# Fitting a nanobody to a bacterial thioesterase

A tyrosine on a helix of this bacterial thioesterase joins a histidine, a leucine and a phenylalanine in a ring-rich patch, bordered by charged side chains and an accessible strand. Here a nanobody meets its target. All structures and outcomes below come from computation, not measurement.

Target sequence: MDKIINLNTFRHSIKVKVRFHEVDMMSVVNNAIYFTYFEDARVKYLQDLKAKYKLDEVMSNDSFFIMAHNEIDYLIPAQFDDDLIVHTKIEWIKNTSFGFKHIILNEKTGATIAIGGGVFVHIKLSTKEKQDLPESLIMAIQNFESEAQKI

Starting nanobody: DVQLVESGGGLVQPGGSLRLSCAASGFTVSSLMMGWFRQAPGKEREFIGAISPTLGIKYYAVSEKGRFTISRDNSKNTLYLQMNSLRPEDTAVYYCAARKSLTGFVDDPGLFDYWGQGTLVTVSS

Predicted starting complex, target first:
């Protein structure tokens, strides 16, 4: 729960530039916009994971993921035109769900802007009921995320 | 023109040490993500480690923990790989690489835009 965050365990990232419409009159990013940065990072992470481990046929038709939990700690406000690095890793795996962890850094200053995470649940799109994660997906996560625990 | 030139390879005894250098031109070594890969005969290119541009976050393959150290010297525009406690299975051609984008997995060779010619390291008694 209160774990020390080690940046070298975050092996995936995206770069995001803070845009004018994302900030308020004080030129700081709106609180809700940070979740869109996390979303962009998760989408890219999963796309890259699927491509690296060739998971398209296992997960393509009736496989869908929904957000069950989303959390953020705001540490240092991001400002207009900042270049942000959004780091993402999978922290744990369950039968039908897994947990993401995120760290947002300012690329130039190295400051930690925000820390977050969430829970994705695997569902069958046709029935909208939970379904088990494919074993090949679990193995792919465990091969890449050496610290991800199946619980 | 971006160029990466590795040097420092050679024959070394098991248990020995070797420092590889990668001289960069056409960009500043701290402006791109840089990494080291190796390829043994008949095997796929293997990630060794990388260093992020601004913050210098160091990433290592799990199998190389504690033996290899990545560093850079901005004044010489050079990336280094210090290899200690070398073993015969470390015999490979070692490649320096650089990538413009930070998006994606740090260890994916397909995301690296620039590659050196490689330097051969042979670990043999």
């Amino acid at each position: 729960m209160d774990k020390i965050i080690n940046l070298n365990t975050f092996r995936h990232s995206i770069k995001v530039k803070v845009r004018f419409h994302e900030v308020d009159m004080m030129s700081v990013v709106n609180n809700a916009i940070y979740f869109t940065y996390f979303e962009d990072a998760r989408v890219k992470y999963l796309q890259d994971l699927k491509a690296k481990y060739k998971l398209d046929e296992v997960m393509s038709n009736d496989s869908f993921f929904i957000m069950a939990h989303n959390e953020i700690d705001y540490l240092i406000p991001a400002q207009f035109d900042d270049d942000l690095i959004v780091h993402t890793k999978i922290e744990w795996i369950k039968n039908t769900s897994f947990g993401f962890k995120h760290i947002i850094l300012n690329e130039k200053t190295g400051a930690t802007i925000a820390i977050g995470g969430g829970v994705f649940v695997h569902i069958k799109l046709s029935t909208k009921e939970k379904q088990d994660l494919p074993e090949s997906l679990i193995m792919a996560i465990q091969n890449f995320e050496s610290e991800a625990q199946k619980i | 023109d971006v160029q990466l030139v590795e040097s420092g390879g050679g024959l070394v005894q098991p248990g020995g040490s070797l420092r590889l250098s990668c001289a960069a031109s056409g960009f500043t070594v701290s402006s791109l993500m840089m990494g080291w890969f190796r390829q043994a005969p008949g095997k796929e290119r293997e990630f060794i480690g990388a260093i992020s541009p601004t913050l210098g976050i160091k990433y290592y393959a799990v199998s190389e923990k504690g033996r290899f150290t990545i560093s850079r010297d901005n004044s010489k525009n050079t990336l280094y790989l210090q290899m200690n406690s070398l073993r015969p299975e470390d015999t490979a051609v070692y490649y320096c690489a650089a990538r413009k984008s930070l998006t994606g997995f740090v260890d994916d060779p397909g995301l690296f835009d620039y590659w050196g010619q490689g330097t051969l390291v042979t670990v043999s008694s």

Numbering is sequential along each chain, with no antibody scheme. At the start, binder F105 in CDR3 rests among target H12, Y45, D48, L49, K52 and F144, while binder G104 and V106 form backbone hydrogen bonds with target S13 and R11. Each round changes the parent, the best design so far.

## Round 1

Q: What follows from L102->I and T103->I in CDR3?

A: The variant is predicted to bind far worse. In the parent, binder L102 touches target I85 and bonds through its backbone to target S13, while binder T103 meets target I14 and K44. The isoleucines may fit this stretch poorly, but no reliable pose shows how.

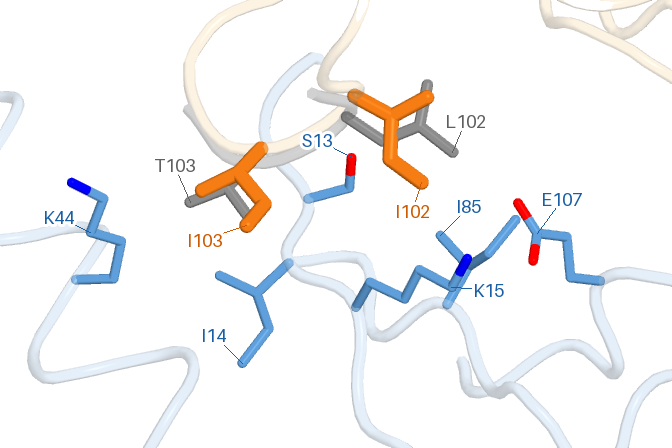
L102->I and T103->I near target S13, I14, K44 and I85, with old side chains gray, new ones orange and target residues blue. Here and below, any dashes link polar atoms that lie close in one sampled model; the text goes by what most predictions agree on, which may be fewer bonds.

## Round 2

Q: How do Y59->Q in CDR2 and G104->Y in CDR3 fare?

A: The calculation strongly disfavors them. Binder Y59 normally lies against target N8 and R11, and binder G104 pairs with the backbone of target S13. The variant cannot be placed confidently; losing one ring or crowding the glycine's position with another could be responsible.

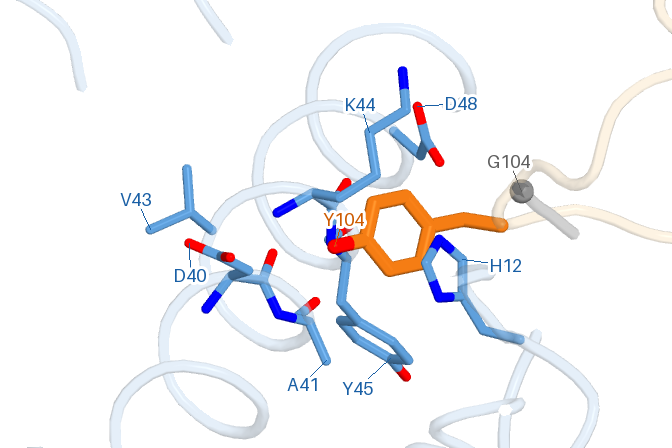
G104->Y, laid onto the parent's pose, near target H12, K44, Y45 and D48.

## Round 3

Q: What comes of I57->L in CDR2 and T103->S in CDR3?

A: They are predicted to destabilize the complex greatly. The parent sets I57 against target L7 and N8, and T103 against target I14 and K44. The new contacts are uncertain, but moving one methyl group and deleting another may be enough to spoil the fit.

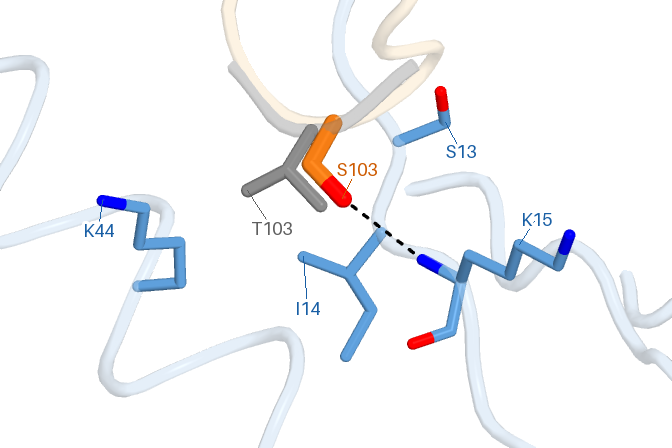
T103->S beside target S13, I14, K15 and K44.

## Round 4

Q: What is the effect of D108->E and G110->E in the binder's CDR3?

A: This design is predicted to bind better and becomes the parent. Neither original residue has a steady target contact. Binder E108 now leans on target K52 and forms a salt bridge with it, plausibly because glutamate reaches one carbon farther than aspartate. Binder E110 finds no lasting partner, though its contribution cannot be separated.

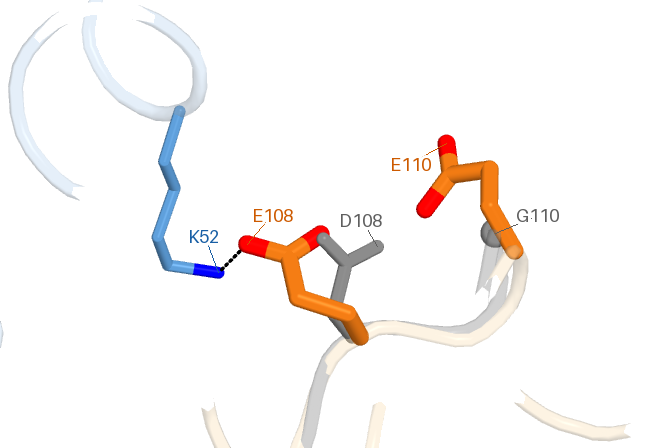
Binder changes D108->E and G110->E with target K52.

## Round 5

Q: How does CDR3 take S101->D and F105->L?

A: Predicted binding is much worse. Binder S101 has no steady contact, whereas binder F105 occupies the patch around target Y45 and F144. Leucine is hydrophobic but lacks the broad, flat ring and may fill that space poorly. No dependable pose is available to confirm this.

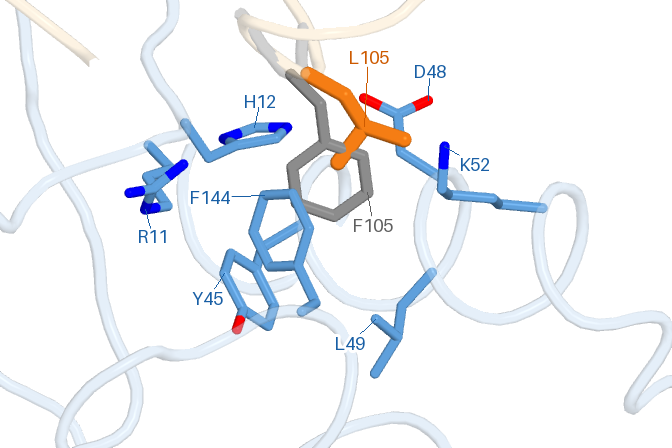
F105->L among target H12, Y45, L49 and F144.

## Round 6

Q: What happens when L102->D accompanies F105->L?

A: This pair is heavily disfavored by the calculation. It removes the binder's ring from the aromatic patch and puts a charge where binder L102 touches hydrophobic target I85. Either could cost nonpolar contact, and the variant's placement is unresolved.

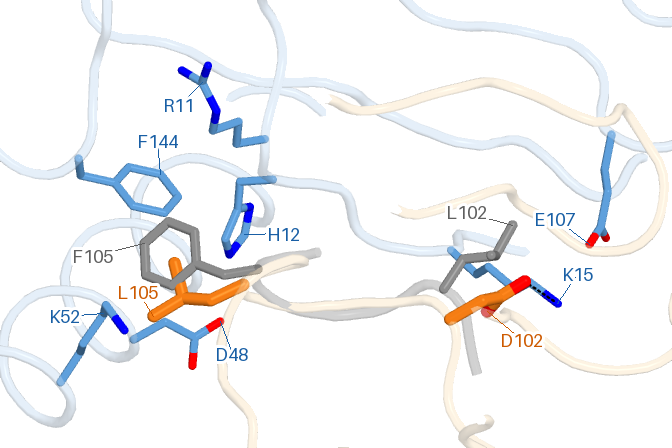
F105->L and L102->D with target H12, K15, E107 and F144.

## Round 7

Q: Where do S101->D and V106->Y in CDR3 lead?

A: They are predicted to stabilize the complex, and both carry forward. Binder Y106 keeps valine's backbone bond and contact with target R11, spreads onto target H12 and S13, and hydrogen-bonds to target S13 and H87. Binder D101 has no steady partner, and binder L102 loses touch with target I85. Tyrosine's larger surface and hydroxyl offer a likely explanation, although that change is not tested alone.

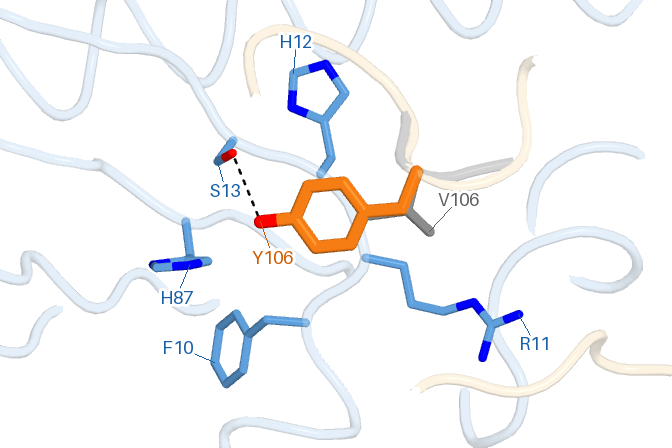
V106->Y beside target R11, H12, S13 and H87.

## Round 8

Q: What do T103->N and F105->Y do in CDR3?

A: The design is predicted to bind far worse. In this parent, T103 also hydrogen-bonds to the backbone of target K15, and binder F105 remains by target Y45 and L49. Asparagine might disturb that bond, or tyrosine might bury an unpaired hydroxyl; without a trustworthy pose, both are conjecture.

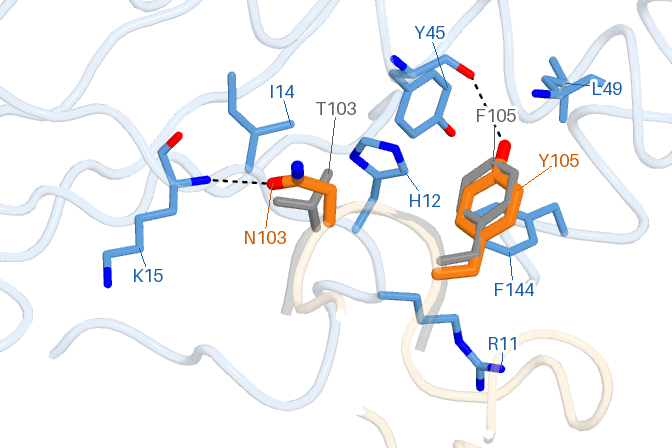
F105->Y and T103->N near target I14, K15, Y45 and F144.

## Round 9

Q: How does F105->Y fare together with Y106->S?

A: A large destabilization is predicted. Serine is probably too short to reproduce binder Y106's reach to target S13 and H87, while the added hydroxyl at binder 105 may not suit the patch around target L49. The new contacts cannot be assigned reliably.

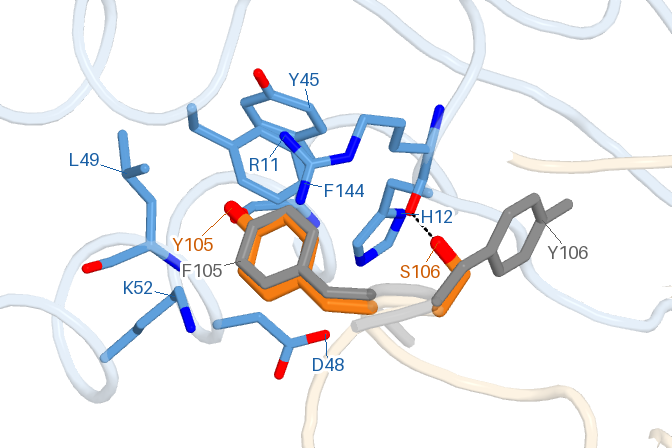
F105->Y and Y106->S with target R11, H12, Y45 and F144.

## Round 10

Q: What results from G104->Y and F105->R in CDR3?

A: The calculation disfavors them by a wide margin. The parent's G104 bonds to the backbone of target S13, and its F105 lies among target rings and beside target K52. No clear pose emerges, but tyrosine could crowd the backbone pairing, and arginine would bring positive charge close to that lysine.

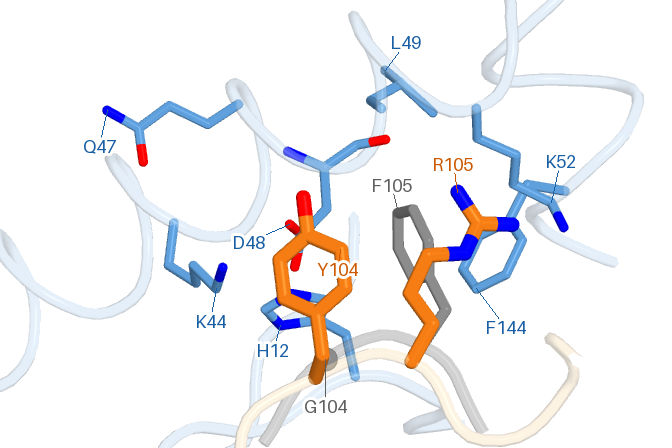
F105->R and G104->Y, laid onto the parent's pose, near target H12, D48, K52 and F144.

## Round 11

Q: How does the complex respond to T103->E and G104->D in CDR3?

A: It is predicted to be far less stable. The original binder residues follow the target strand from S13 to K15, hydrogen-bonding to its backbone. Although target K15 and K44 offer positive charge nearby, the acidic variant finds no convincing placement. Close fit may matter more here than charge attraction.

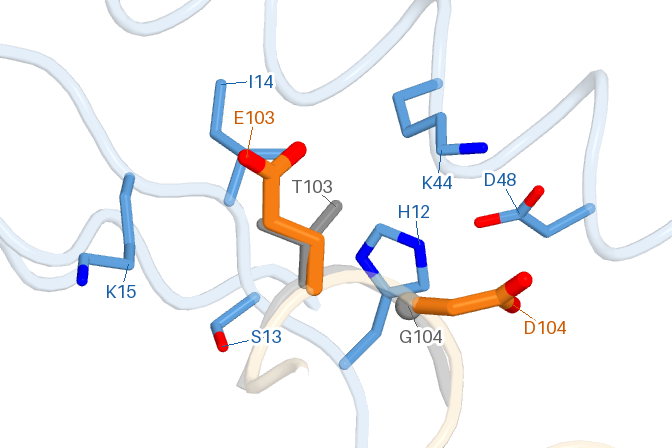
G104->D and T103->E beside target S13, K15, K44 and D48.

## Round 12

Q: What follows from L32->Y in CDR1 and Y106->R in CDR3?

A: The calculation favors the pair, making this the parent. Binder 32 has no steady contact before or after. Binder R106 retains the backbone bond and contact with target R11, gives up target H12, S13 and H87, and hydrogen-bonds to the backbone of target F10. Arginine's long, donor-rich side chain suits backbone oxygens, which may help.

The binder's CDR2 also shifts: Y59 gains contact and a hydrogen bond with target H87, L55 moves from target G110 to T109, and I57 leaves target L7 and N8. The gain cannot be assigned to either change alone.

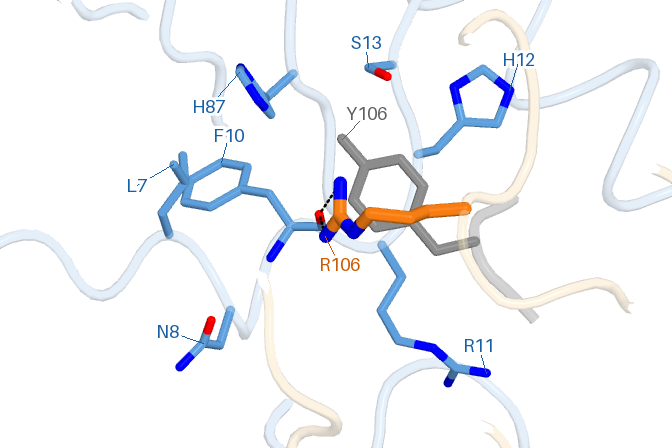
Y106->R near target F10, R11, S13 and H87.

## Round 13

Q: What is the effect of L102->D and R106->V?

A: Much worse binding is predicted. Binder D102 trades leucine's contact with target K15 and backbone bond to target S13 for a salt bridge with that lysine, but sits near the like charge of target E107. Binder V106 lacks the bond to target F10, and the bonds from binder Y60 and T103 to target N8 and K15 also disappear. Repulsion and lost bonds plausibly outweigh the new bridge.

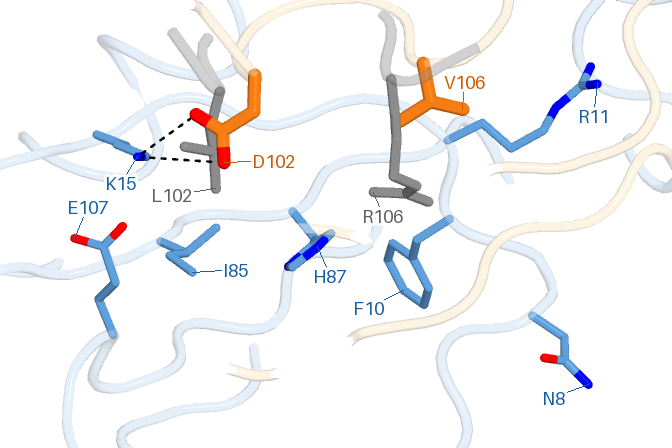
R106->V and L102->D with target F10, R11, K15 and E107.

## Round 14

Q: How do F105->K and D107->E in CDR3 fare?

A: They are strongly disfavored in the calculation. Binder D107, initially paired with target K52, forms a salt bridge with target R11 in this parent. Lengthening it might upset that pairing, while lysine at binder 105 offers no ring to target Y45 and F144. The variant's own geometry remains uncertain.

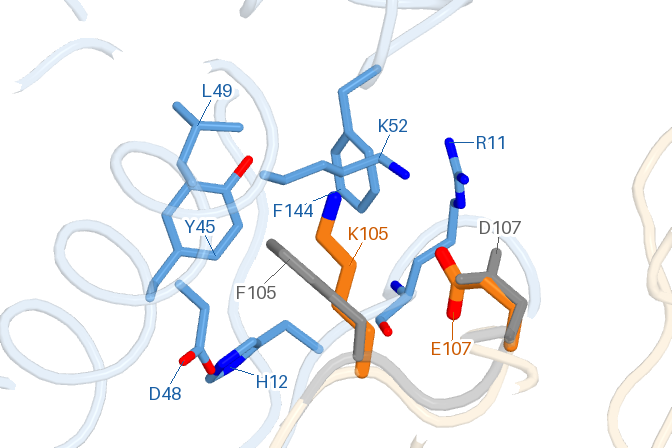
F105->K and D107->E, laid onto the parent's pose, near target R11, Y45, K52 and F144.

## Round 15

Q: What comes of L102->S with R106->V?

A: The variant is predicted to bind far worse. Binder S102 only grazes target S13 and K15, which leucine engages more fully. Binder V106 keeps its hold on target R11 but not F10, and binder T103 loses its bond to target K15. Smaller side chains seem to loosen CDR3, despite a regained contact between binder V62 and target S146.

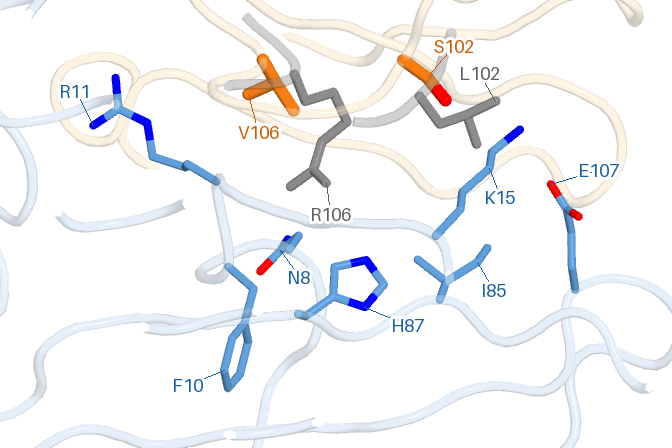
R106->V and L102->S near target F10, R11, K15 and I85.

## Round 16

Q: How does CDR2 take L55->F and Y59->L?

A: The changes are predicted to destabilize the complex severely. The parent's L55 touches target T109, and its Y59 meets target L7 and H87, hydrogen-bonding to the histidine. A leucine side chain cannot supply that bond, and phenylalanine may be too bulky beside the target loop. No secure pose distinguishes these possibilities.

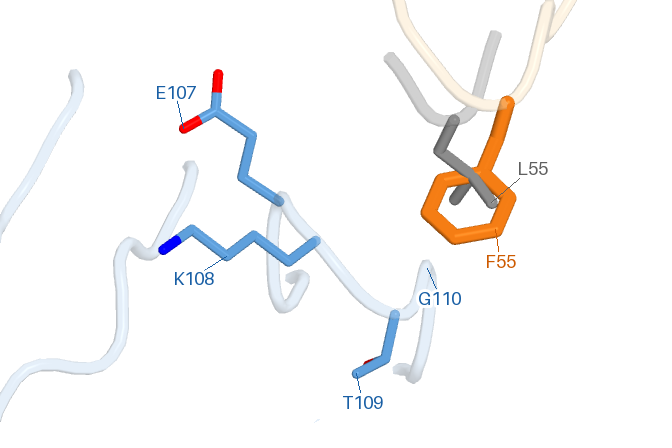
L55->F beside target E107, K108, T109 and G110.

## Round 17

Q: What happens with R106->V and E108->D, which restore the binder's starting residues?

A: The calculation sharply disfavors the pair. Binder V106 loses the bond to target F10, binder D108 no longer bridges to target K52, and binder Y59 parts from target H87. Binder I57 returns to target L7 and N8, apparently without compensating. Side-chain reach may matter at both changed positions.

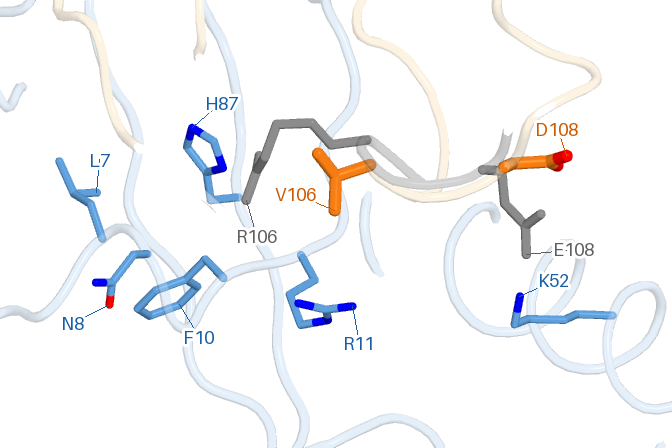
R106->V and E108->D with target F10, R11, K52 and H87.

## What this target wants

The best design comes from round 12 and is predicted to bind far better than the start. It carries L32->Y, S101->D, V106->R, D108->E and G110->E.

Final nanobody: DVQLVESGGGLVQPGGSLRLSCAASGFTVSSYMMGWFRQAPGKEREFIGAISPTLGIKYYAVSEKGRFTISRDNSKNTLYLQMNSLRPEDTAVYYCAARKDLTGFRDEPELFDYWGQGTLVTVSS

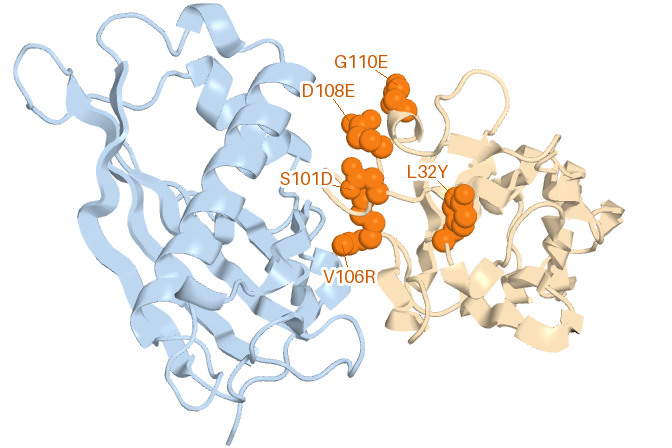
The final complex, with the target pale blue, the binder pale orange and side chains that differ from the start as orange spheres.

The predictions favor a CDR3 that follows the target backbone from F10 to K15, with leucine at binder 102, threonine at 103 and glycine at 104. They favor phenylalanine at binder 105, seated among target H12, Y45, L49 and F144. Binder 106 appears to suit a long hydrogen-bonding side chain, with arginine in the best design. Acidic binder D107 and E108 pair with target R11 and K52. Outside CDR3, binder L55, Y59 and Y60 add support at target T109, H87 and N8, respectively. Contacts do not explain any role for binder Y32, D101 or E110.

Because changes come in pairs, advice on single positions is inference. The predictions argue against replacing binder F105 or T103, enlarging binder G104, removing the tyrosine at binder 59, or shortening binder R106 and E108. They also discourage an acid or a small polar residue at binder 102. Charge appears most useful where it can reach a partner while leaving the backbone pairing and the aromatic contacts intact.